A nanobody against the PqqD peptide chaperone

The surface covered here belongs to PqqD, the pyrroloquinoline quinone biosynthesis peptide chaperone, from Acidobacteriota. It takes in a short strand, parts of two helices and the adjoining loops, and it mixes hydrophobic side chains with polar and charged ones. The binder is a nanobody (VHH) of 112 residues. Every structure and every effect on binding described here is a computational prediction, not a measurement.

Target sequence: MVRARVAELTDASVPKFAAGCRWGGPTEAPVVLFPEGAIRVEGTGRVILELCDGHFSLAEIVQKLETQFILAPKGKISADVRTFLEQLHAKRIVDY

Starting nanobody: EVQLVESGGGLVQAGGSLRLSCVASGITSPFFQLAWYRQPPGNERDWVATILGSLGSPADSVKGRFTVSRDNAKNTLYLQMNSLEPEDTATYYCWDVIFDIWGQGTLVTVSS

Folding the sequences together gives this model.
């Protein structure tokens, strides 16, 4: 099986749901639907994925989260968001 | 292989505090997304809190009383529960969002 090369996530990247992925489930308990199943998305993960609609760069997503987590060490929010999106990209849930 | 093991549950009087732990094994990333859920007797599992990296997000129902945190060196997720009430009685579960894996749970009983 040929493995795809890992796309590099940059501040200018504009993440969006991958083909075949979308929001589902009830409003108070949302899931992301993908071909192999569904994952529950709550809290900070939900905030990030609501911004993965193809309209916000990574830099913009990080900036919005910085207003919510004002005590986080410099650079920590960016690192956490990148790790989260890279993990979902590996599962083919997010493209960028 | 990812495994989650919860601990720290027990019997506590109303107004008391407990700290739950969830030890994750088989995880290689320190920014893994984990969550706490709870299942009261005879009821469905309810979301309690999520942590993404160091960014904790408690549910509104426990905001101000419960704090989620992690120690990445120990691959351990914590739930600090203060001002406990009988309504907090439940089995508390650690859940891995990405791998859709649940721990076995730890029982918290809050007596009046």
């Amino acid at each position: 099986m040929v493995r795809a090369r890992v796309a590099e996530l940059t501040d200018a990247s504009v993440p969006k749901f991958a083909a075949g992925c979308r929001w589902g489930g009830p409003t108070e308990a949302p899931v992301v639907l993908f071909p192999e199943g569904a994952i529950r998305v709550e809290g900070t993960g939900r905030v990030i994925l609501e911004l993965c609609d193809g309209h916000f760069s990574l830099a913009e997503i990080v900036q919005k989260l910085e207003t919510q987590f004002i005590l986080a060490p410099k650079g920590k929010i960016s690192a956490d968001v990148r790790t989260f999106l890279e993990q979902l990209h590996a599962k083919r849930i997010v493209d960028y | 292989e990812v495994q989650l093991v919860e601990s720290g549950g027990g019997l506590v009087q109303a107004g008391g505090s407990l700290r739950l732990s969830c030890v994750a094994s088989g995880i290689t990333s320190p920014f893994f997304q984990l969550a706490w859920y709870r299942q009261p007797p005879g009821n469905e599992r309810d979301w309690v809190a999520t942590i993404l990296g160091s960014l904790g997000s408690p549910a509104d129902s426990v905001k101000g009383r419960f704090t989620v945190s992690r120690d990445n060196a120990k691959n351990t997720l914590y739930l600090q529960m203060n001002s406990l009430e009988p309504e907090d009685t439940a089995t508390y579960y650690c859940w891995d969002v990405i791998f859709d894996i649940w721990g076995q749970g730890t029982l918290v009983t809050v007596s009046s």

On the target, the strand carries A38, I39 and R40, and a loop through V41, E42 and G43 leads into a helix bearing T44, G45 and I48. F69 and A72 lie in a later loop, followed by a helical stretch that presents K76, I77, D80, T83, F84, Q87, L88 and K91. Numbering is sequential along each chain, without any antibody convention.

All edits are to the nanobody. Each mutant is made from the best design so far, the incumbent, and compared with it. The first incumbent is the starting nanobody, which the model cannot place on the target with confidence.

Mutant 1. S57->I, in CDR2, is computed to be unfavorable. The edit trades a small side chain that can make hydrogen bonds for a branched hydrocarbon. Neither version has a reliable position on the target, so the loss cannot be traced to a particular contact. The starting nanobody remains the incumbent.

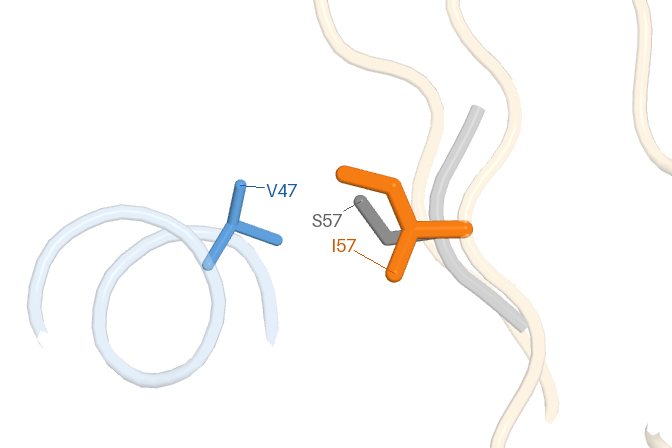
S57->I near the target's V47, with the old side chain in gray, the new one in orange and target residues in blue. Throughout, dashed lines are the polar contacts of just the one model drawn; the text follows the consensus of the predictions, so the two can differ.

Mutant 2. With S57->Y, predicted affinity falls. Tyrosine keeps a hydroxyl but holds it at the far end of an aromatic ring, and the placement of the nanobody is still uncertain. Since isoleucine and tyrosine are both much larger than serine, one tentative reading is that this CDR2 position suits a small residue. S57 stays.

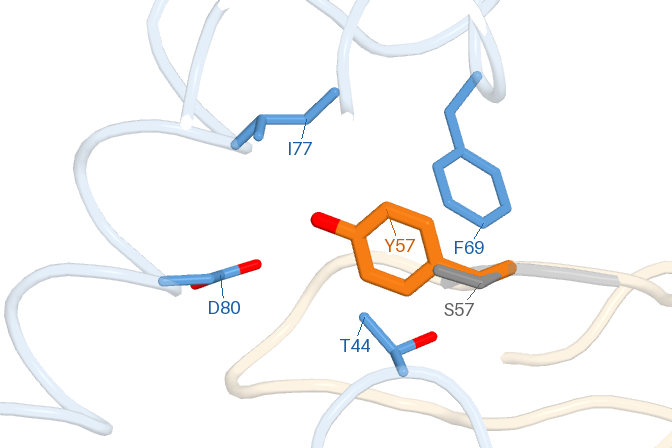
S57->Y, shown with the target's T44, F69, I77 and D80.

Mutant 3. Computed binding goes down with G53->K. This puts a long, positively charged side chain into CDR2 where there was none, and it narrows the range of shapes open to the backbone. No trustworthy complex emerges that could show whether either change matters, and the edit is dropped.

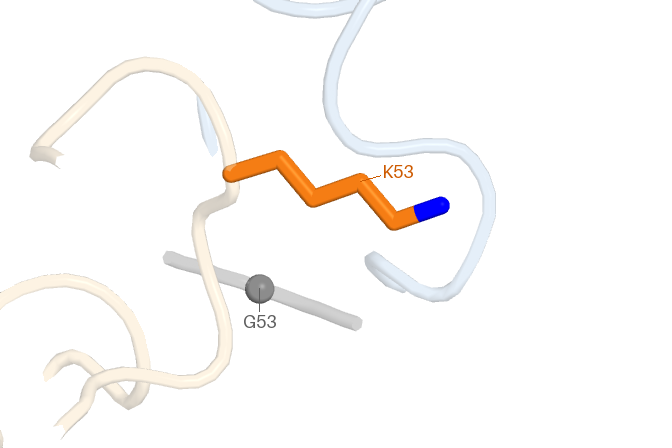
G53->K, with no target residue close enough to be drawn.

Mutant 4. G53->P is also computed to be unfavorable. Proline replaces the most flexible backbone unit with the most constrained one. The binding geometry remains unresolved, but two very different substitutes faring worse suggests that the loop may rely on glycine itself. The incumbent is unchanged.

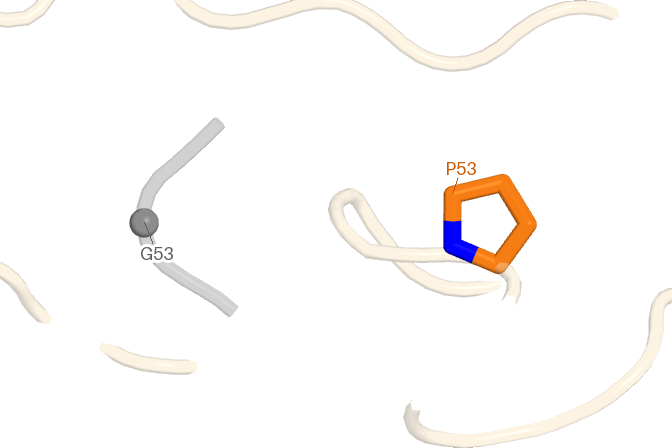
G53->P, with no target residue in drawing range.

Mutant 5. For L55->E, predicted affinity falls. A hydrophobic CDR2 side chain becomes a negatively charged one, which is generally costly to bury without a partner. With neither design confidently docked, there are no contacts against which to test that idea. Leucine is retained.

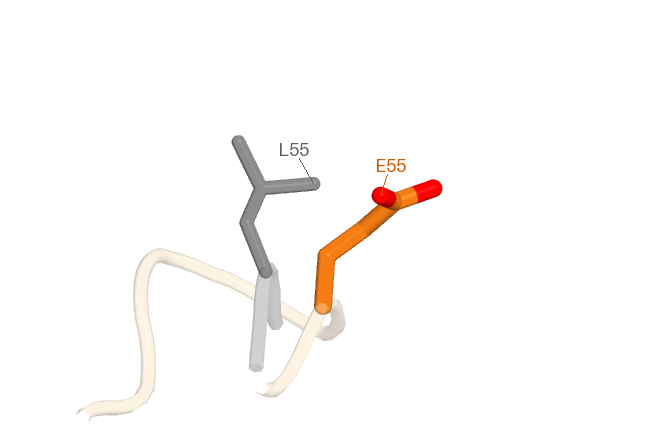
L55->E, with no target residue near enough to appear.

Mutant 6. T50->G makes computed binding go down. Removing the threonine side chain at the start of CDR2 could loosen the base of the loop, as glycine often does in a strand. That is only a guess, because the model again settles on no dependable arrangement. T50 is kept.

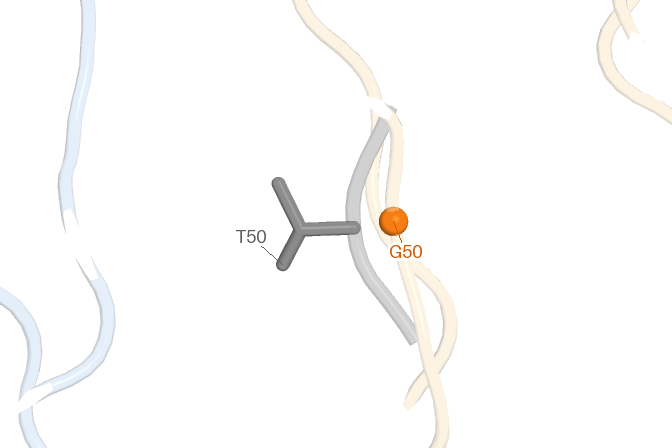
T50->G, with no target residue close enough to show.

Mutant 7. The pair G56->K + S57->M is computed to be unfavorable. Two small CDR2 residues become long ones, and a positive charge is added. The result fits the earlier hint that position 57 prefers a small side chain, but the complex is still uncertain and neither edit can be blamed separately. Both are discarded.

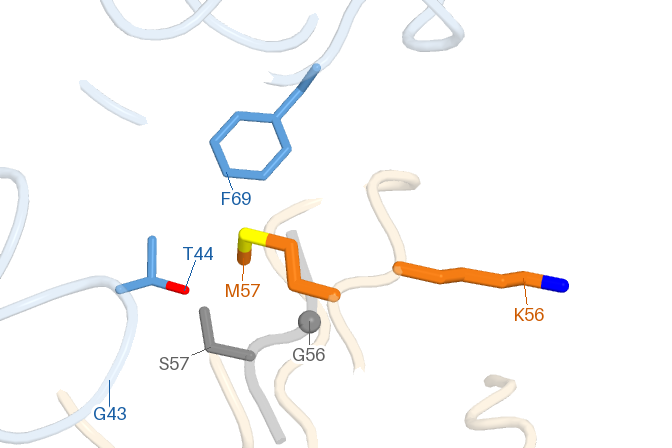
G56->K + S57->M, shown with the target's G43, T44 and F69.

Mutant 8. With F31->L, in CDR1, predicted affinity rises. An aromatic ring gives way to a smaller aliphatic side chain, yet L31 has no consistent contact with the target, so direct packing does not explain the gain. The edit may act through the shape of CDR1 and the way it presents neighboring residues. This mutant becomes the incumbent, and its placement is firm enough for contacts to be described.

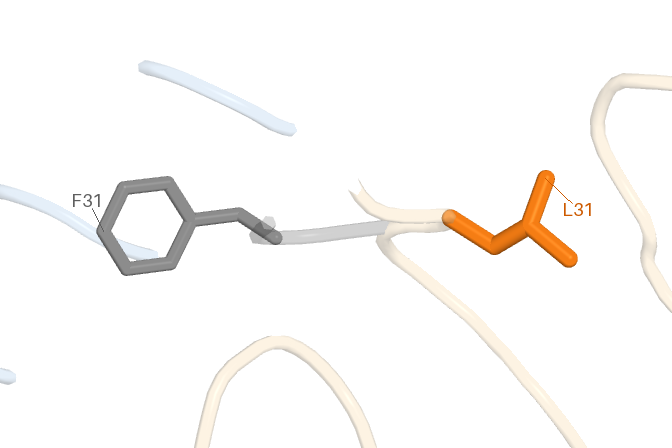
F31->L, with no target residue within drawing distance.

Mutant 9. On this new background, G53->L sends computed binding sharply down. In the incumbent, G53 just grazes the target's D80, whereas with leucine there the model no longer docks the nanobody confidently. Charged, cyclic and now hydrophobic replacements have all fared worse, which points to a need for either the empty space or the backbone freedom that glycine provides. G53 remains.

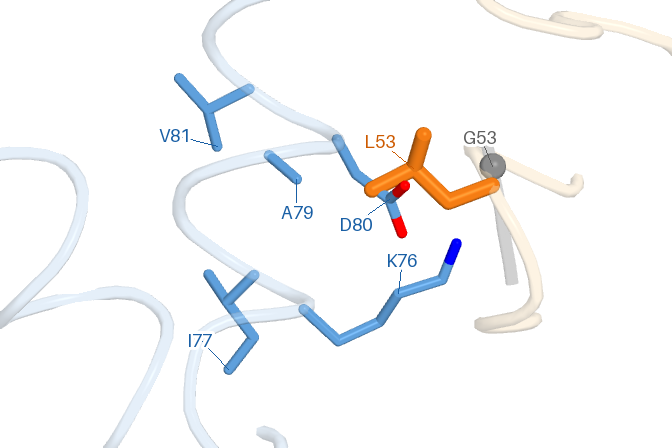
G53->L laid onto the incumbent's pose, with the target's K76, I77, A79, D80 and V81.

Mutant 10. F32->I, in CDR1, is computed to be favorable. Like the phenylalanine, I32 rests against the target's D80, T83, F84 and Q87, along one face of a helix. Elsewhere, the nanobody's I98 gains packing against the target's L88, while its S54 loses a hydrogen bond to the target's D80. A more compact hydrophobic residue may cover the same patch while letting CDR3 settle closer. The edit joins F31->L in the incumbent.

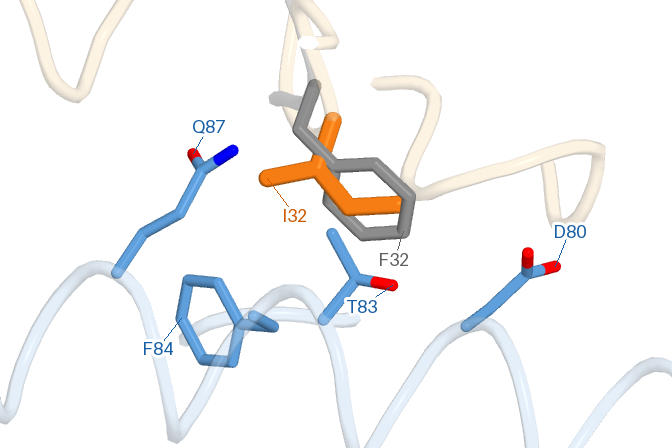
F32->I, shown with the target's D80, T83, F84 and Q87.

Mutant 11. Predicted affinity rises with V97->L, in CDR3. Valine only brushes the target's R40, while the longer leucine also reaches I39, F84 and L88, though all these contacts are light. In exchange, the nanobody's I32 stops packing against the target's D80, and its I98 comes off the target's L88. The likely benefit is a better chemical match, with leucine extending toward hydrophobic residues from both the strand and the helix. L97 is carried forward.

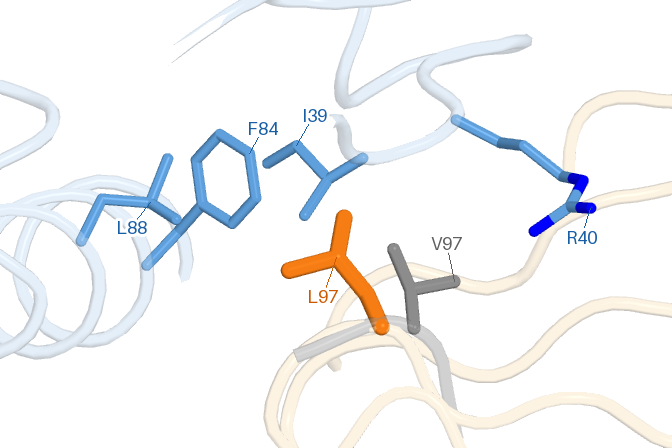
V97->L, shown with the target's I39, R40, F84 and L88.

Mutant 12. L97->D is computed to be strongly unfavorable. Aspartate lightly touches the target's I39, R40 and V41, no longer reaches F84 or L88, and forms no salt bridge with R40 despite the opposite charge. The effects spread: the nanobody's L52, L55 and I98 lose their packing against the target's I48, T44 and K91, respectively. New packing of the nanobody's I32 on D80 and I98 on F84 does not make up the difference. A carboxylate seems poorly suited to this largely hydrophobic spot, and the incumbent keeps L97.

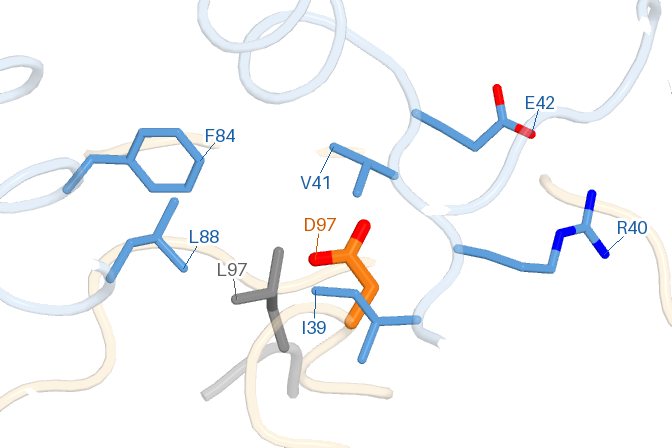
L97->D, shown with the target's I39, R40, V41, E42, F84 and L88.

Mutant 13. With L55->I, computed binding goes down. Both isomers lie against the target's T44, F69 and I77, so a change of partners does not account for the result. Isoleucine branches closer to the backbone and may fit the patch, or the CDR2 turn, less comfortably. Together with the earlier glutamate, this suggests that the position is sensitive to shape as well as hydrophobicity. L55 stays.

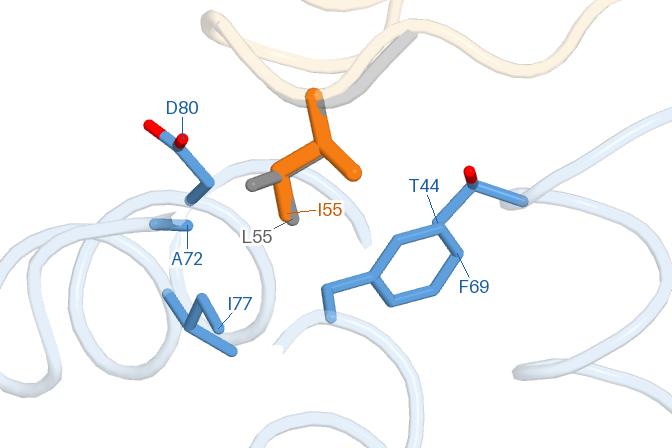
L55->I, shown with the target's T44, F69, A72, I77 and D80.

Mutant 14. Predicted affinity falls steeply for L52->E, in CDR2. The leucine nestles among the target's T44, I48, D80 and F84, spanning the two helices, but the glutamate version has no reliable placement. In the same spot, a carboxylate would be partly buried beside hydrophobic residues and close to the like charge of D80, either of which could explain the loss. The edit is not kept.

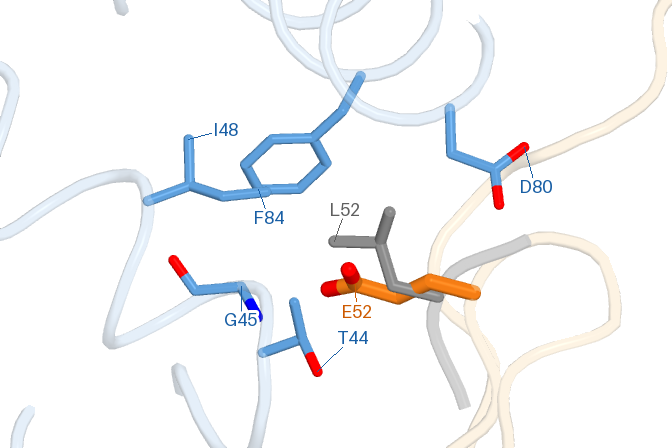
L52->E, shown with the target's T44, G45, I48, D80 and F84.

Mutant 15. Q33->N + L52->V is computed to be favorable. In CDR1, Q33 only skims the target's E42, G45 and F84, whereas the shorter N33 packs against F84. In CDR2, V52 keeps the target's T44 and F84 but gives up I48 and D80. The nanobody's L55 also gains a backbone hydrogen bond to the target's T44 and packing against its D80. Shortening both side chains may let the loops sit closer, although neither edit is tested alone and the credit cannot be divided. Both enter the incumbent.

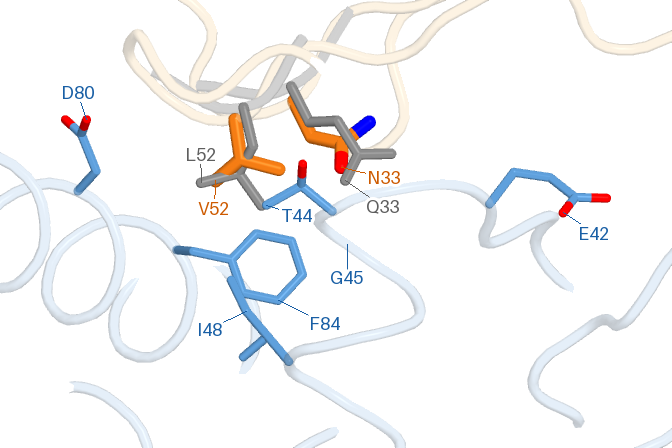
Q33->N + L52->V, shown with the target's E42, T44, G45, I48, D80 and F84.

Mutant 16. G53->N makes computed binding go down by a large margin. Where glycine has only a glancing contact with the target's D80, asparagine packs against that residue and hydrogen-bonds to its backbone. The added contacts do not explain the outcome, and they show why a new hydrogen bond is no guarantee of improvement. As with lysine, proline and leucine, the cost may lie in crowding or in a strained loop. Glycine is kept.

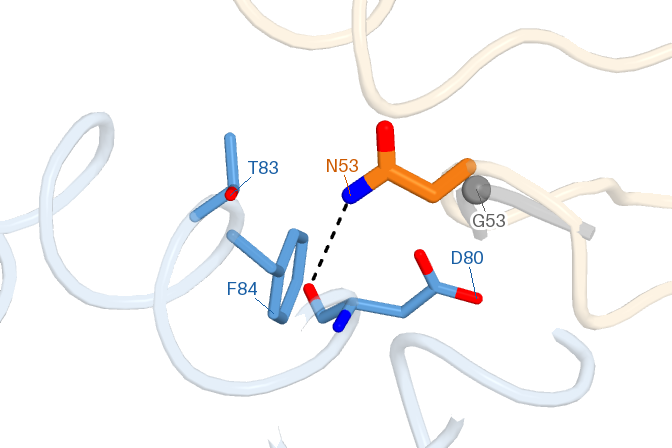
G53->N, shown with the target's D80, T83 and F84.

The best design overall is mutant 15, which carries F31->L + F32->I + Q33->N + L52->V + V97->L. Its predicted affinity is far above that of the starting nanobody, and its interface is modelled with confidence.

Final nanobody: EVQLVESGGGLVQAGGSLRLSCVASGITSPLINLAWYRQPPGNERDWVATIVGSLGSPADSVKGRFTVSRDNAKNTLYLQMNSLEPEDTATYYCWDLIFDIWGQGTLVTVSS

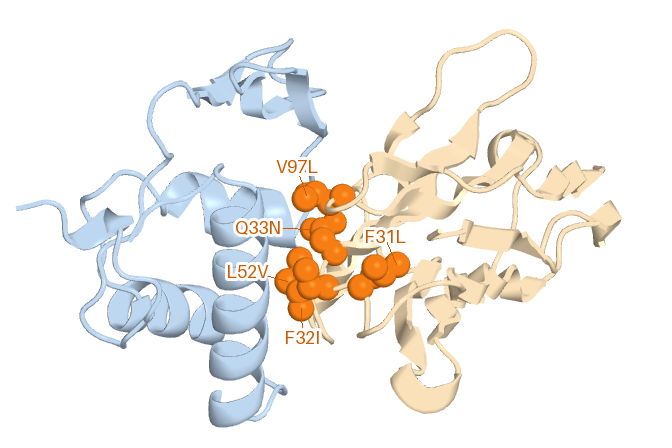
The whole final complex, with the target in pale blue, the nanobody in pale orange and the side chains that differ from the start as orange spheres.

On this target, the predictions favor compact side chains gathered around the helical F84. The nanobody's I32, N33 and V52 all pack against it, with I32 also covering the target's T83 and Q87, and V52 its T44. Positions 32 and 52 suit modest hydrophobic residues, while the support for N33 and V52 applies to them as a pair. Leucine is preferred to phenylalanine at nearby position 31, apparently for indirect reasons.

In CDR2, the predictions favor glycine at 53, leucine at 55 and serine at 57. L55 covers the target's T44, F69, I77 and D80 and makes a backbone hydrogen bond to T44. S57 lies against the target's G43 and hydrogen-bonds to T44, which may explain why larger residues fare worse there. S54, never edited, packs against the target's K76 and hydrogen-bonds to D80 in the final model.

In CDR3, leucine is the favored residue at 97, where it meets the target's I39, while I98 packs against the target's Q87 and makes a backbone hydrogen bond to K91. The nanobody's Y37, W95 and W102 surround the target's R40, and its W47 covers the target's E42 and G43, though no mutant tests these aromatic contacts. The predictions argue against acidic side chains at nanobody positions 52, 55 and 97, bulky ones at 57, removing the side chain at 50, and replacing the glycine at 53.